# Shaping a nanobody against a Sphingomonas STAS domain protein

The target was a STAS domain-containing protein from Sphingomonas.

Target sequence: MDSTLPLPEAADDRALRLPAHGTTVTAEDLRVRFVLAADLDDTIEVDASEVESVGQAVLQLLVAARNEAMANGQRFRIANPSQAFVNRVTSCRMAAAIGLETGDVL

Starting nanobody, numbered sequentially along the chain: EVQLVESGGGLVQPGGSLTLSCAASGFTFSSYTMAWYRQAPGKKRELVAGIYTDGSTKYMDSVKGRFTISRDNAKNSVYLQMNSLRAEDTAVYYCAALLLSSVNGLYWGQGTLVTVSS

Co-folded model of the target and the binder:
């Protein structure tokens, strides 16, 4: 993947990056960041590239954030999901709920 | 250490103007989205204006056309030009630095009071 376009560079400071280990503690910090992202943009982009583990609290937060974005006319997208993220979401059957395409990781 | 220092607040009559400034240090300023928030007594803190690293801006509806946010990366500073001030603009104004890709990527200044009164 060639990422030389100016728009991807501008979008980097707007993407909300999930931590490597999503726990109940990190879910609270993440909630604050979702509120700020929604203040700043009509698209909420979540970068899941660094995820090594993700717990139920973070997954439930992602579902809630997506539902709220859609209700407000905002777009919600999971970008660059790691294999660990995909495996966890698929095993919990939550892919549709967070807008993840489970058969296409690109 | 991270510091955001606001200045420029004060008492002004309706229809007047003020320029708020925020001097930043202790982080890579050019990598952060900068914003002004405000909080009036008894109300929630709200976004007033934001300016991204690429210079694009966002304003709350009630200040569009009256307020202008700008940044100077060489001086590590962000500004808010406030024109046509109204009593409803009375609040403490806070400078914020935001990096959404970082868990610890949010810093706040101490605030500067703007009072719009006859």
């Amino acid at each position: 993947m060639d990422s030389t376009l100016p728009l991807p560079e501008a979008a980097d400071d707007r993407a909300l990056r999930l931590p490597a280990h999503g726990t109940t503690v990190t879910a609270e910090d993440l909630r604050v960041r979702f509120v700020l992202a929604a203040d700043l943009d009509d698209t909420i982009e979540v970068d899941a590239s660094e995820v090594e583990s993700v717990g139920q609290a973070v997954l439930q937060l992602l579902v809630a954030a997506r539902n709220e974005a859609m209700a407000n006319g905002q777009r919600f997208r999971i970008a660059n999901p790691s294999q660990a993220f995909v495996n966890r979401v698929t095993s919990c059957r939550m892919a549709a709920a967070i807008g993840l395409e489970t058969g296409d990781v690109l | 250490e991270v510091q955001l220092v606001e200045s420029g607040g004060g008492l002004v009559q309706p229809g007047g103007s003020l320029t708020l400034s925020c001097a930043a240090s202790g982080f890579t300023f050019s990598s952060y989205t900068m914003a002004w928030y405000r909080q009036a007594p008894g109300k929630k803190r709200e976004l007033v204006a934001g300016i991204y690293t690429d210079g694009s801006t966002k304003y709350m509806d009630s200040v569009k056309g009256r307020f202008t946010i700008s940044r100077d990366n060489a001086k590590n500073s962000v500004y808010l030009q406030m024109n046509s001030l109204r009593a409803e603009d009375t609040a403490v104004y806070y400078c914020a630095a935001l990096l959404l890709s970082s868990v610890n990527g949010l810093y706040w200044g101490q605030g500067t009071l703007v009072t719009v009164s006859s």

All structures here were computed rather than measured, so every effect on binding is a prediction.

## CDR2 and the target's acidic patch

The predicted effect of Y52K on binding was positive. In the binder's CDR2, Tyr52 had rested against target Arg14 and Leu40 and hydrogen-bonded to the Leu40 backbone. Lys52 instead formed a salt bridge with target Asp41, suggesting that a flexible, positive side chain suited this acidic neighborhood. The binder's CDR3 backbone also gained hydrogen bonds to target Asp13, while binder Thr33 lost its own. Y52K was carried forward.

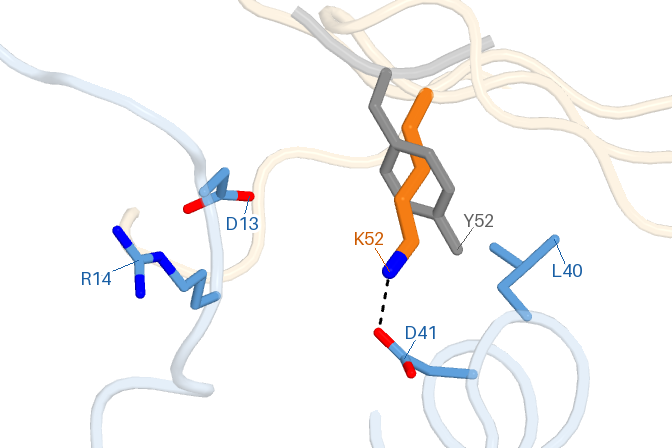
Y52K beside target Asp13, Arg14, Leu40 and Asp41, with the old side chain gray, the new one orange and target residues blue. In every panel, a dashed line is a polar contact in that particular model; the discussion ignores those that don't recur across predictions.

G50Y was predicted to make the nanobody a looser binder than the best design so far. Gly50 in CDR2 had only grazed target Leu40, whereas Tyr50 pressed against target Leu36 and Asp39 and hydrogen-bonded to the latter. However, the pose shifted, and the binder's framework residue Tyr37 lost its hold on those same residues. The large ring apparently made its contacts at a neighbor's expense, and Gly50 stayed.

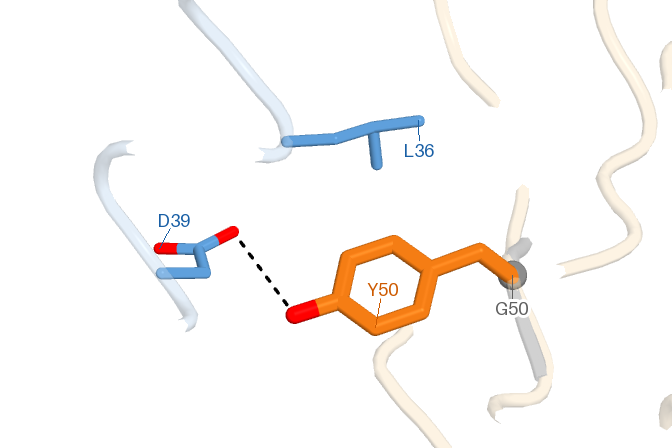
G50Y near target Leu36 and Asp39, with the old binder laid onto the new pose.

## Around target Arg14 and Asp41

Incorporating L100Y left predicted affinity about the same. Leu100 in CDR3 had lain along the target loop from Asp13 to Leu16. Tyr100 kept the backbone hydrogen bonds to target Arg17 and Arg33 and added a hydrogen bond to Asp41, but CDR3 lost contacts with target Asp13. Gains and losses may have canceled, and Leu100 was retained.

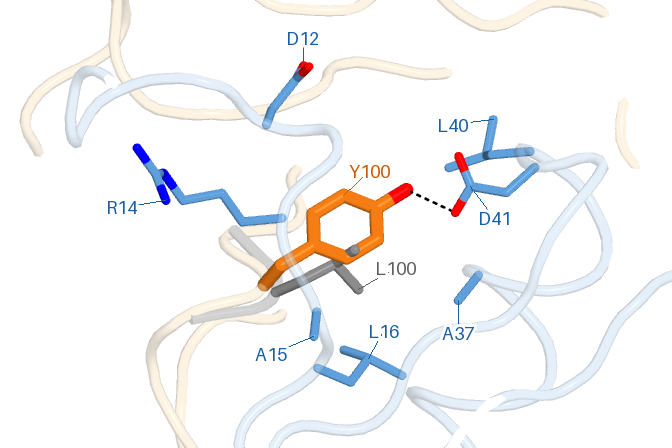
L100Y among target Arg14, Leu16, Ala37, Leu40 and Asp41.

K52I, placed in the best design so far, seemed strongly unfavorable to modeled binding. The mutant could not be placed reliably on the target, so its contacts were unknown. Isoleucine cannot form the salt bridge that binder Lys52 had made with target Asp41, a plausible reason for the decline. Lys52 stayed.

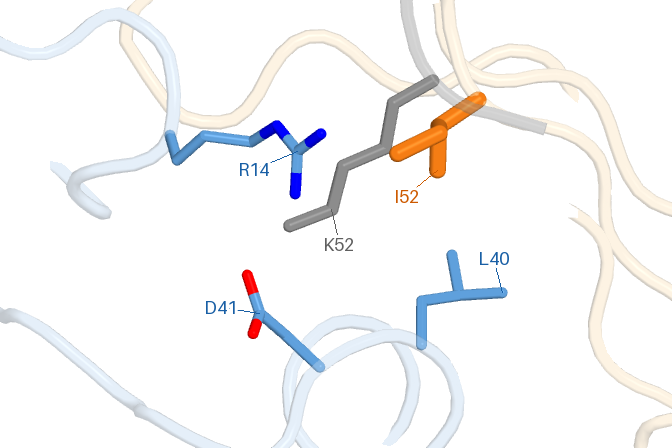
K52I with target Arg14, Leu40 and Asp41.

## The binding loops and the target helix

V103P/L106Y was a probable improvement in predicted binding. In CDR3, Val103 had touched target Arg17 and Pro19, while Pro103 only brushed Asp29 and Arg33. Binder Leu106 had contacted just Leu36 of the target helix, but Tyr106 spread across Val32, Arg33 and Leu36 and hydrogen-bonded to Asp29. The pose shifted, moving binder Leu100 toward that helix.

A broad ring with a polar tip appeared well matched to this partly nonpolar surface, and proline may have stiffened the loop. Their contributions were not separated here, and both substitutions were carried forward.

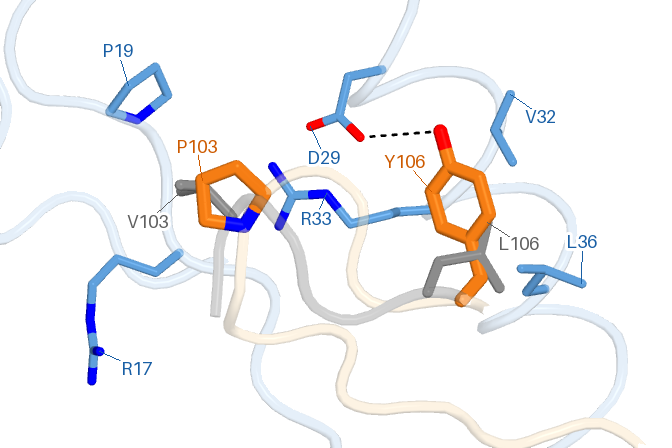
V103P/L106Y with target Arg17, Pro19, Asp29, Val32, Arg33 and Leu36.

The computed effect of K52Y/P103A on binding was strongly negative. The binder adopted a different pose, in which Tyr52 lay against target Val32, Arg33 and Leu36 and the salt bridge to Asp41 was gone. Binder Ala103 made no lasting contact where proline had made light ones. Losing the charge may have unmoored CDR2, although the proline could also have mattered. Neither substitution was kept.

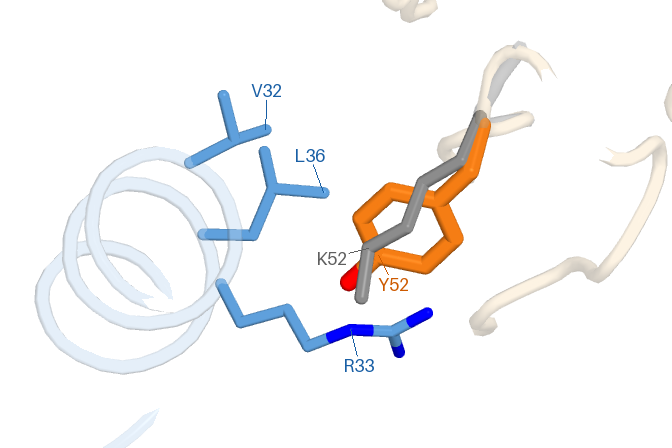
K52Y near target Val32, Arg33 and Leu36, with the old binder superimposed on the new pose.

D54G/S102G was predicted to give a much looser binder than the best design so far. Asp54 in CDR2 had only skimmed target Arg14, and Gly54 found no stable partner. In CDR3, Gly102 preserved serine's backbone hydrogen bond to target Arg33. These local changes explained little, but binder Asn104 and Tyr106 lost their hydrogen bonds to target Asp29. The glycines may have made the loops too flexible, and the pair was dropped.

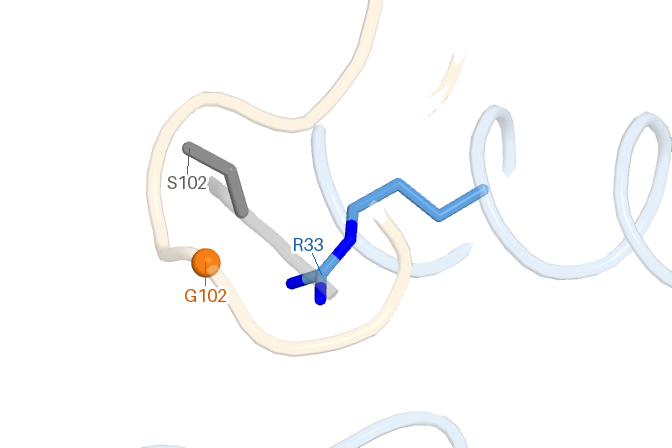
S102G beside target Arg33.

Incorporating Y106E reduced predicted affinity. Binder Glu106 still touched target Leu36, but gave up tyrosine's packing against Val32 and Arg33 and its hydrogen bond to Asp29. Glutamate offers less nonpolar surface and may also have been repelled by that aspartate. This single substitution gave direct support for Tyr106, which stayed.

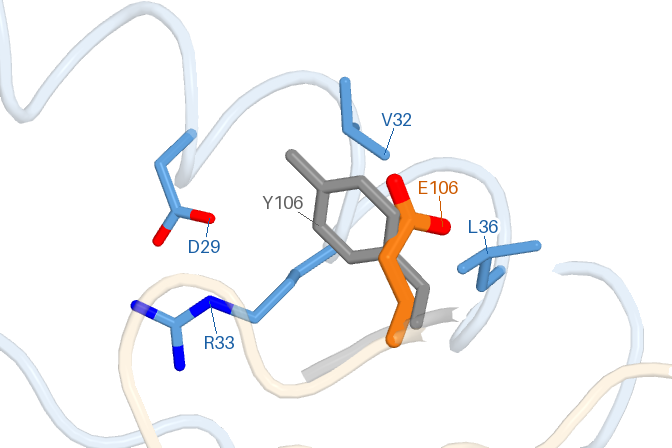
Y106E with target Asp29, Val32, Arg33 and Leu36.

It seemed that K52D/L98F, in the best design so far, was unfavorable to computed binding. Reversing the charge at binder position 52 exchanged the salt bridge with target Asp41 for one with Arg14. In CDR3, Phe98 settled against target Leu36 and Leu40, which Leu98 had scarcely reached. The new salt bridge may have been a poor replacement, or the ring may have carried a cost of its own. Neither was kept.

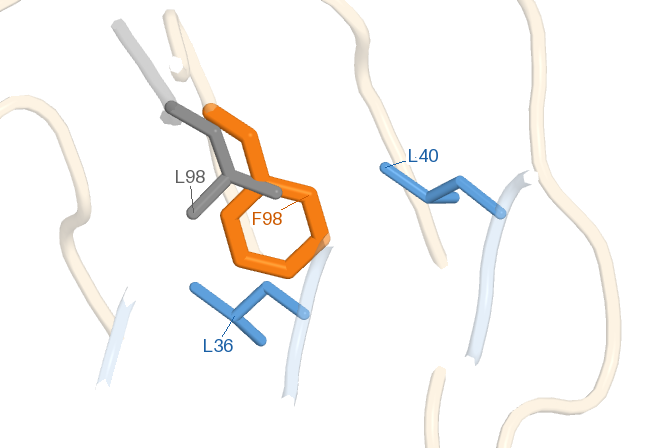
L98F beside target Leu36 and Leu40.

S102D/Y106L was a probable impairment to predicted binding. Binder Asp102 kept the backbone hydrogen bond to target Arg33. Binder Leu106 touched target Asp29, Val32 and Arg33, but lacked tyrosine's hydrogen bond and its contact with Leu36. The pose shifted, and framework Tyr37 lost its bond to target Asp39. The result fitted a preference for tyrosine, though the added negative charge could have contributed. The mutant was set aside.

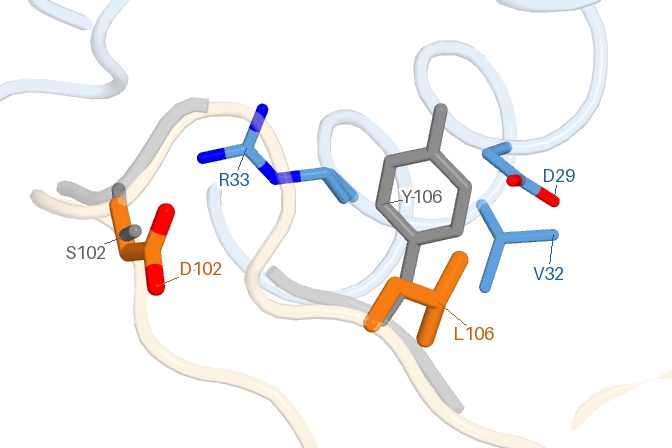
S102D/Y106L near target Asp29, Val32 and Arg33, with the old binder laid onto the new pose.

## CDR3 between the target's loop and helix

The predicted effect of L100M/S101I on binding was strongly negative. Binder Leu100 had nestled against target Arg33, Leu36 and Ala37, while binder Ser101 hovered near the largely polar target loop. The mutant yielded no dependable pose, so no new contacts could explain the result. Flexible methionine may have fitted less well, or branched, nonpolar isoleucine may have suited its surroundings poorly. Both were discarded.

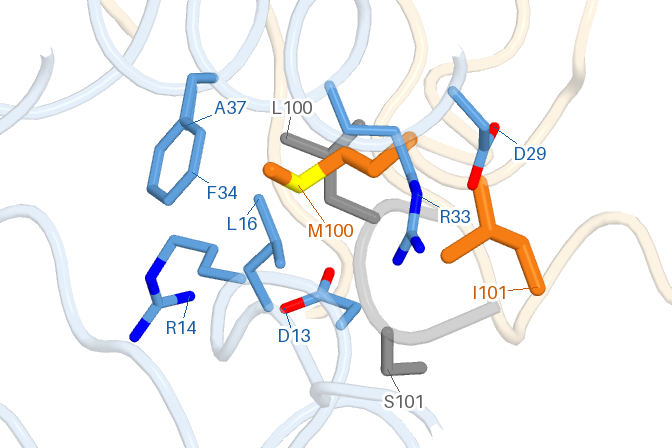
L100M/S101I near target Asp13, Leu16, Arg33 and Ala37, with the mutant laid onto the earlier design's pose.

K52F/Y106L was expected to make the nanobody a far looser binder than the best design so far. Again, its position on the target was uncertain. The substitutions removed both the charge that paired with target Asp41 and the tyrosine that bonded to target Asp29, probably weakening separate parts of the interface at once. Binder Lys52 and Tyr106 remained.

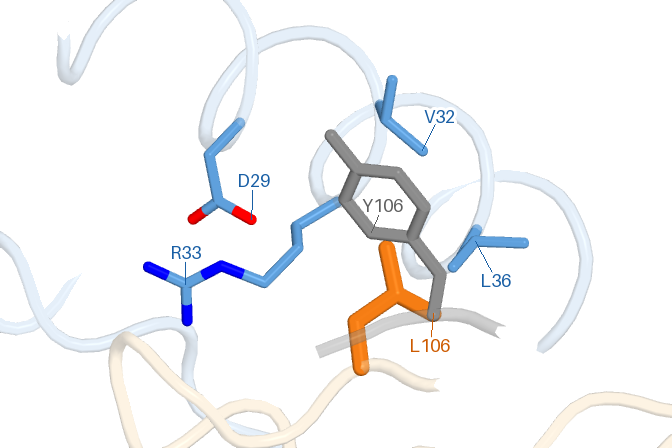
Y106L with target Asp29, Val32, Arg33 and Leu36.

Incorporating N104R did not appreciably alter predicted affinity. Both Asn104 and Arg104 in CDR3 hydrogen-bonded to target Asp29 through their backbone, so the side chain seemed to matter little in this pose. Asn104 was retained.

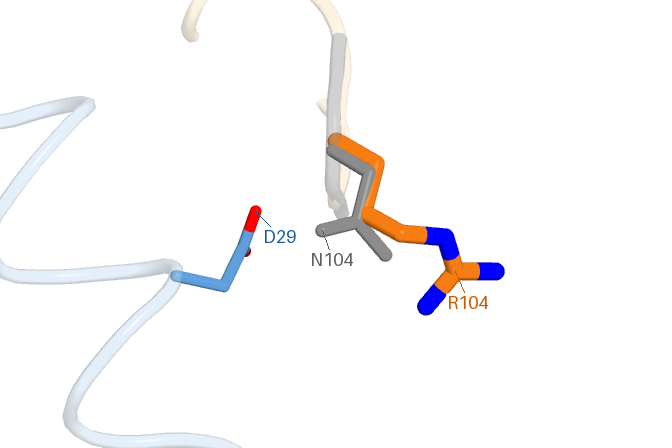
N104R beside target Asp29.

L100I/Y106R, placed in the best design so far, appeared highly unfavorable to modeled binding. Binder Ile100 touched target Val32 and Arg33, losing leucine's contacts with Leu36 and Ala37 and its backbone bond to Arg33. Binder Arg106 still met target Leu36, but traded the hydrogen bond to Asp29 for a salt bridge with Asp39. The pose shifted, and binder Ser102 and Asn104 lost their backbone bonds too. CDR3 had apparently slipped along the helix, and neither substitution was kept.

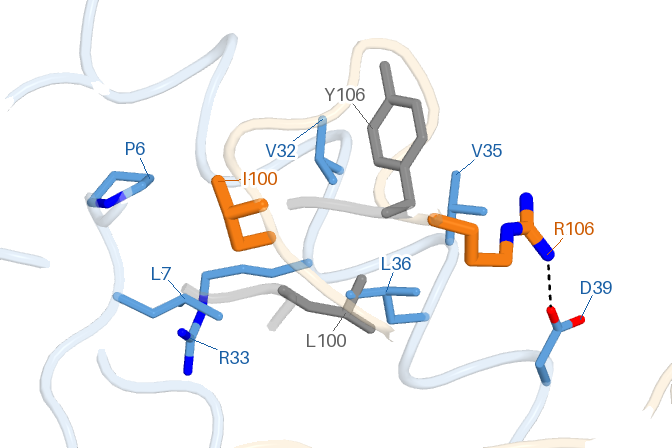
L100I/Y106R near target Val32, Arg33, Leu36 and Asp39, with the old binder superimposed on the new pose.

G50L/S101N was a probable improvement in computed binding. Leu50 in CDR2 rested against target Leu40, which glycine had hardly reached. Unlike the earlier tyrosine, it left framework Tyr37 bonded to target Asp39, perhaps because it was smaller. Where binder Ser101 had made only glancing contacts, the Asn101 amide hydrogen-bonded to target Arg33 and to the backbone of Asp12, Ala15 and Arg17. An amide both donates and accepts hydrogen bonds, which plausibly suited this loop.

The pose shifted, bringing Ser31 and Tyr32 of CDR1 against target Asp12. Neither substitution could be credited alone, and both were carried forward.

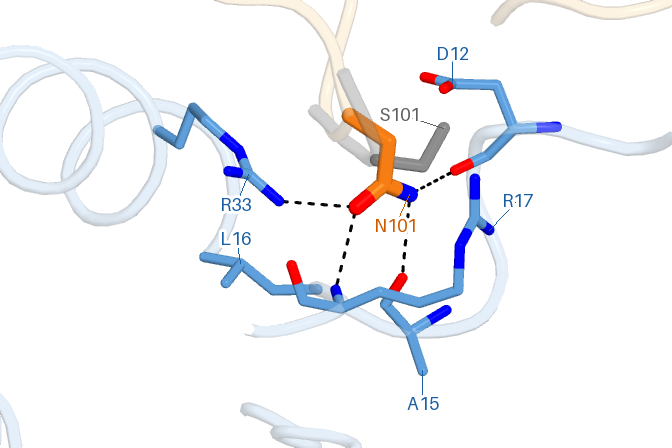
S101N among target Asp12, Ala15, Leu16, Arg17 and Arg33.

The predicted effect of N104R on binding, in this new background, was strongly negative. Binder Asn104 and Arg104 each merely grazed target Val32, so local contacts did not explain the decline. Farther away, binder Ser31 and Tyr32 lost their contacts with target Asp12, and binder Thr33 lost its hydrogen bond to target Asp13. A substitution tolerated earlier thus appeared costly once the pose had changed, and Asn104 stayed.

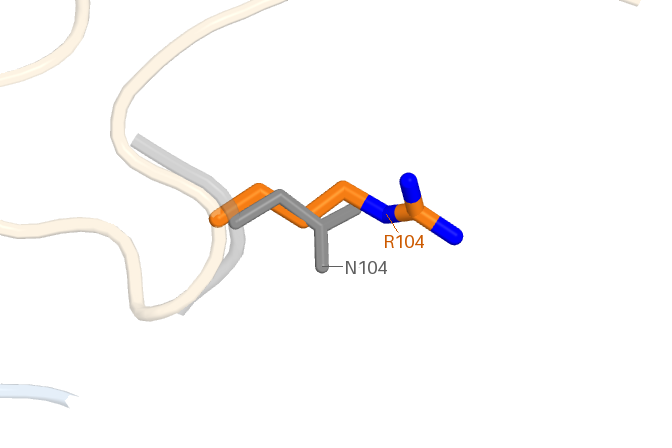
N104R with the old binder laid onto the new pose and no target residue close enough to draw.

## The whole interface

The best design overall carried G50L/Y52K/S101N/V103P/L106Y. It was predicted to bind far better than the starting nanobody, although confidence in its modeled interface was only moderate.

Final sequence: EVQLVESGGGLVQPGGSLTLSCAASGFTFSSYTMAWYRQAPGKKRELVALIKTDGSTKYMDSVKGRFTISRDNAKNSVYLQMNSLRAEDTAVYYCAALLLNSPNGYYWGQGTLVTVSS

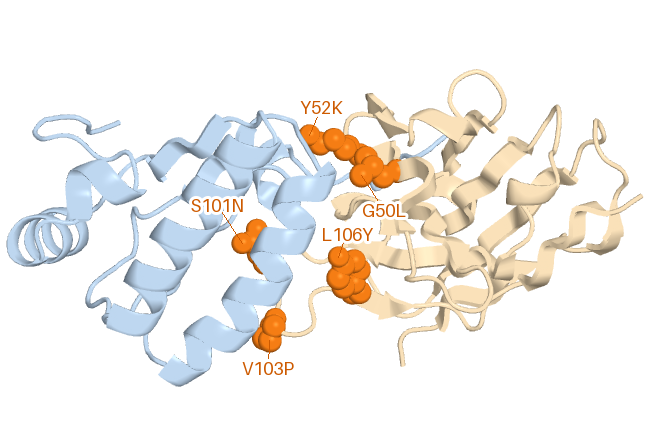
The final complex, with the target pale blue, the binder pale orange and side chains that differ from the start shown as orange spheres.

The predictions favored a binder that covered the target's nonpolar Val32, Leu36 and Leu40 while making polar contacts with Asp39, Asp41 and the loop from Asp12 to Arg17. The clearest preferences in the binder were for positively charged Lys52, opposite target Asp41, and aromatic Tyr106, against the helix. In the final pose, that tyrosine packed against target Val32 and Leu36 without its earlier bond to Asp29.

The models also favored medium-sized, nonpolar Leu50 together with the amide of Asn101, though these binder residues were tested only as a pair. Binder Leu100 bridged the target's loop and helix, at a position that had tolerated tyrosine in an earlier pose, while the separate value of Pro103 remained unknown. Supporting contacts came from binder Ser31, Tyr32, Thr33 and Thr53 at the target loop, and from binder Tyr37, Leu47, Lys58 and Leu98 along the helix.

The predictions argued against replacing binder Lys52 or Tyr106, placing a bulky tyrosine at position 50, or putting arginine at position 104 in the final background. They also disfavored the pairs D54G/S102G and L100M/S101I. A new hydrogen bond or salt bridge was not enough by itself to improve predicted binding, and had to be weighed against the contacts lost elsewhere.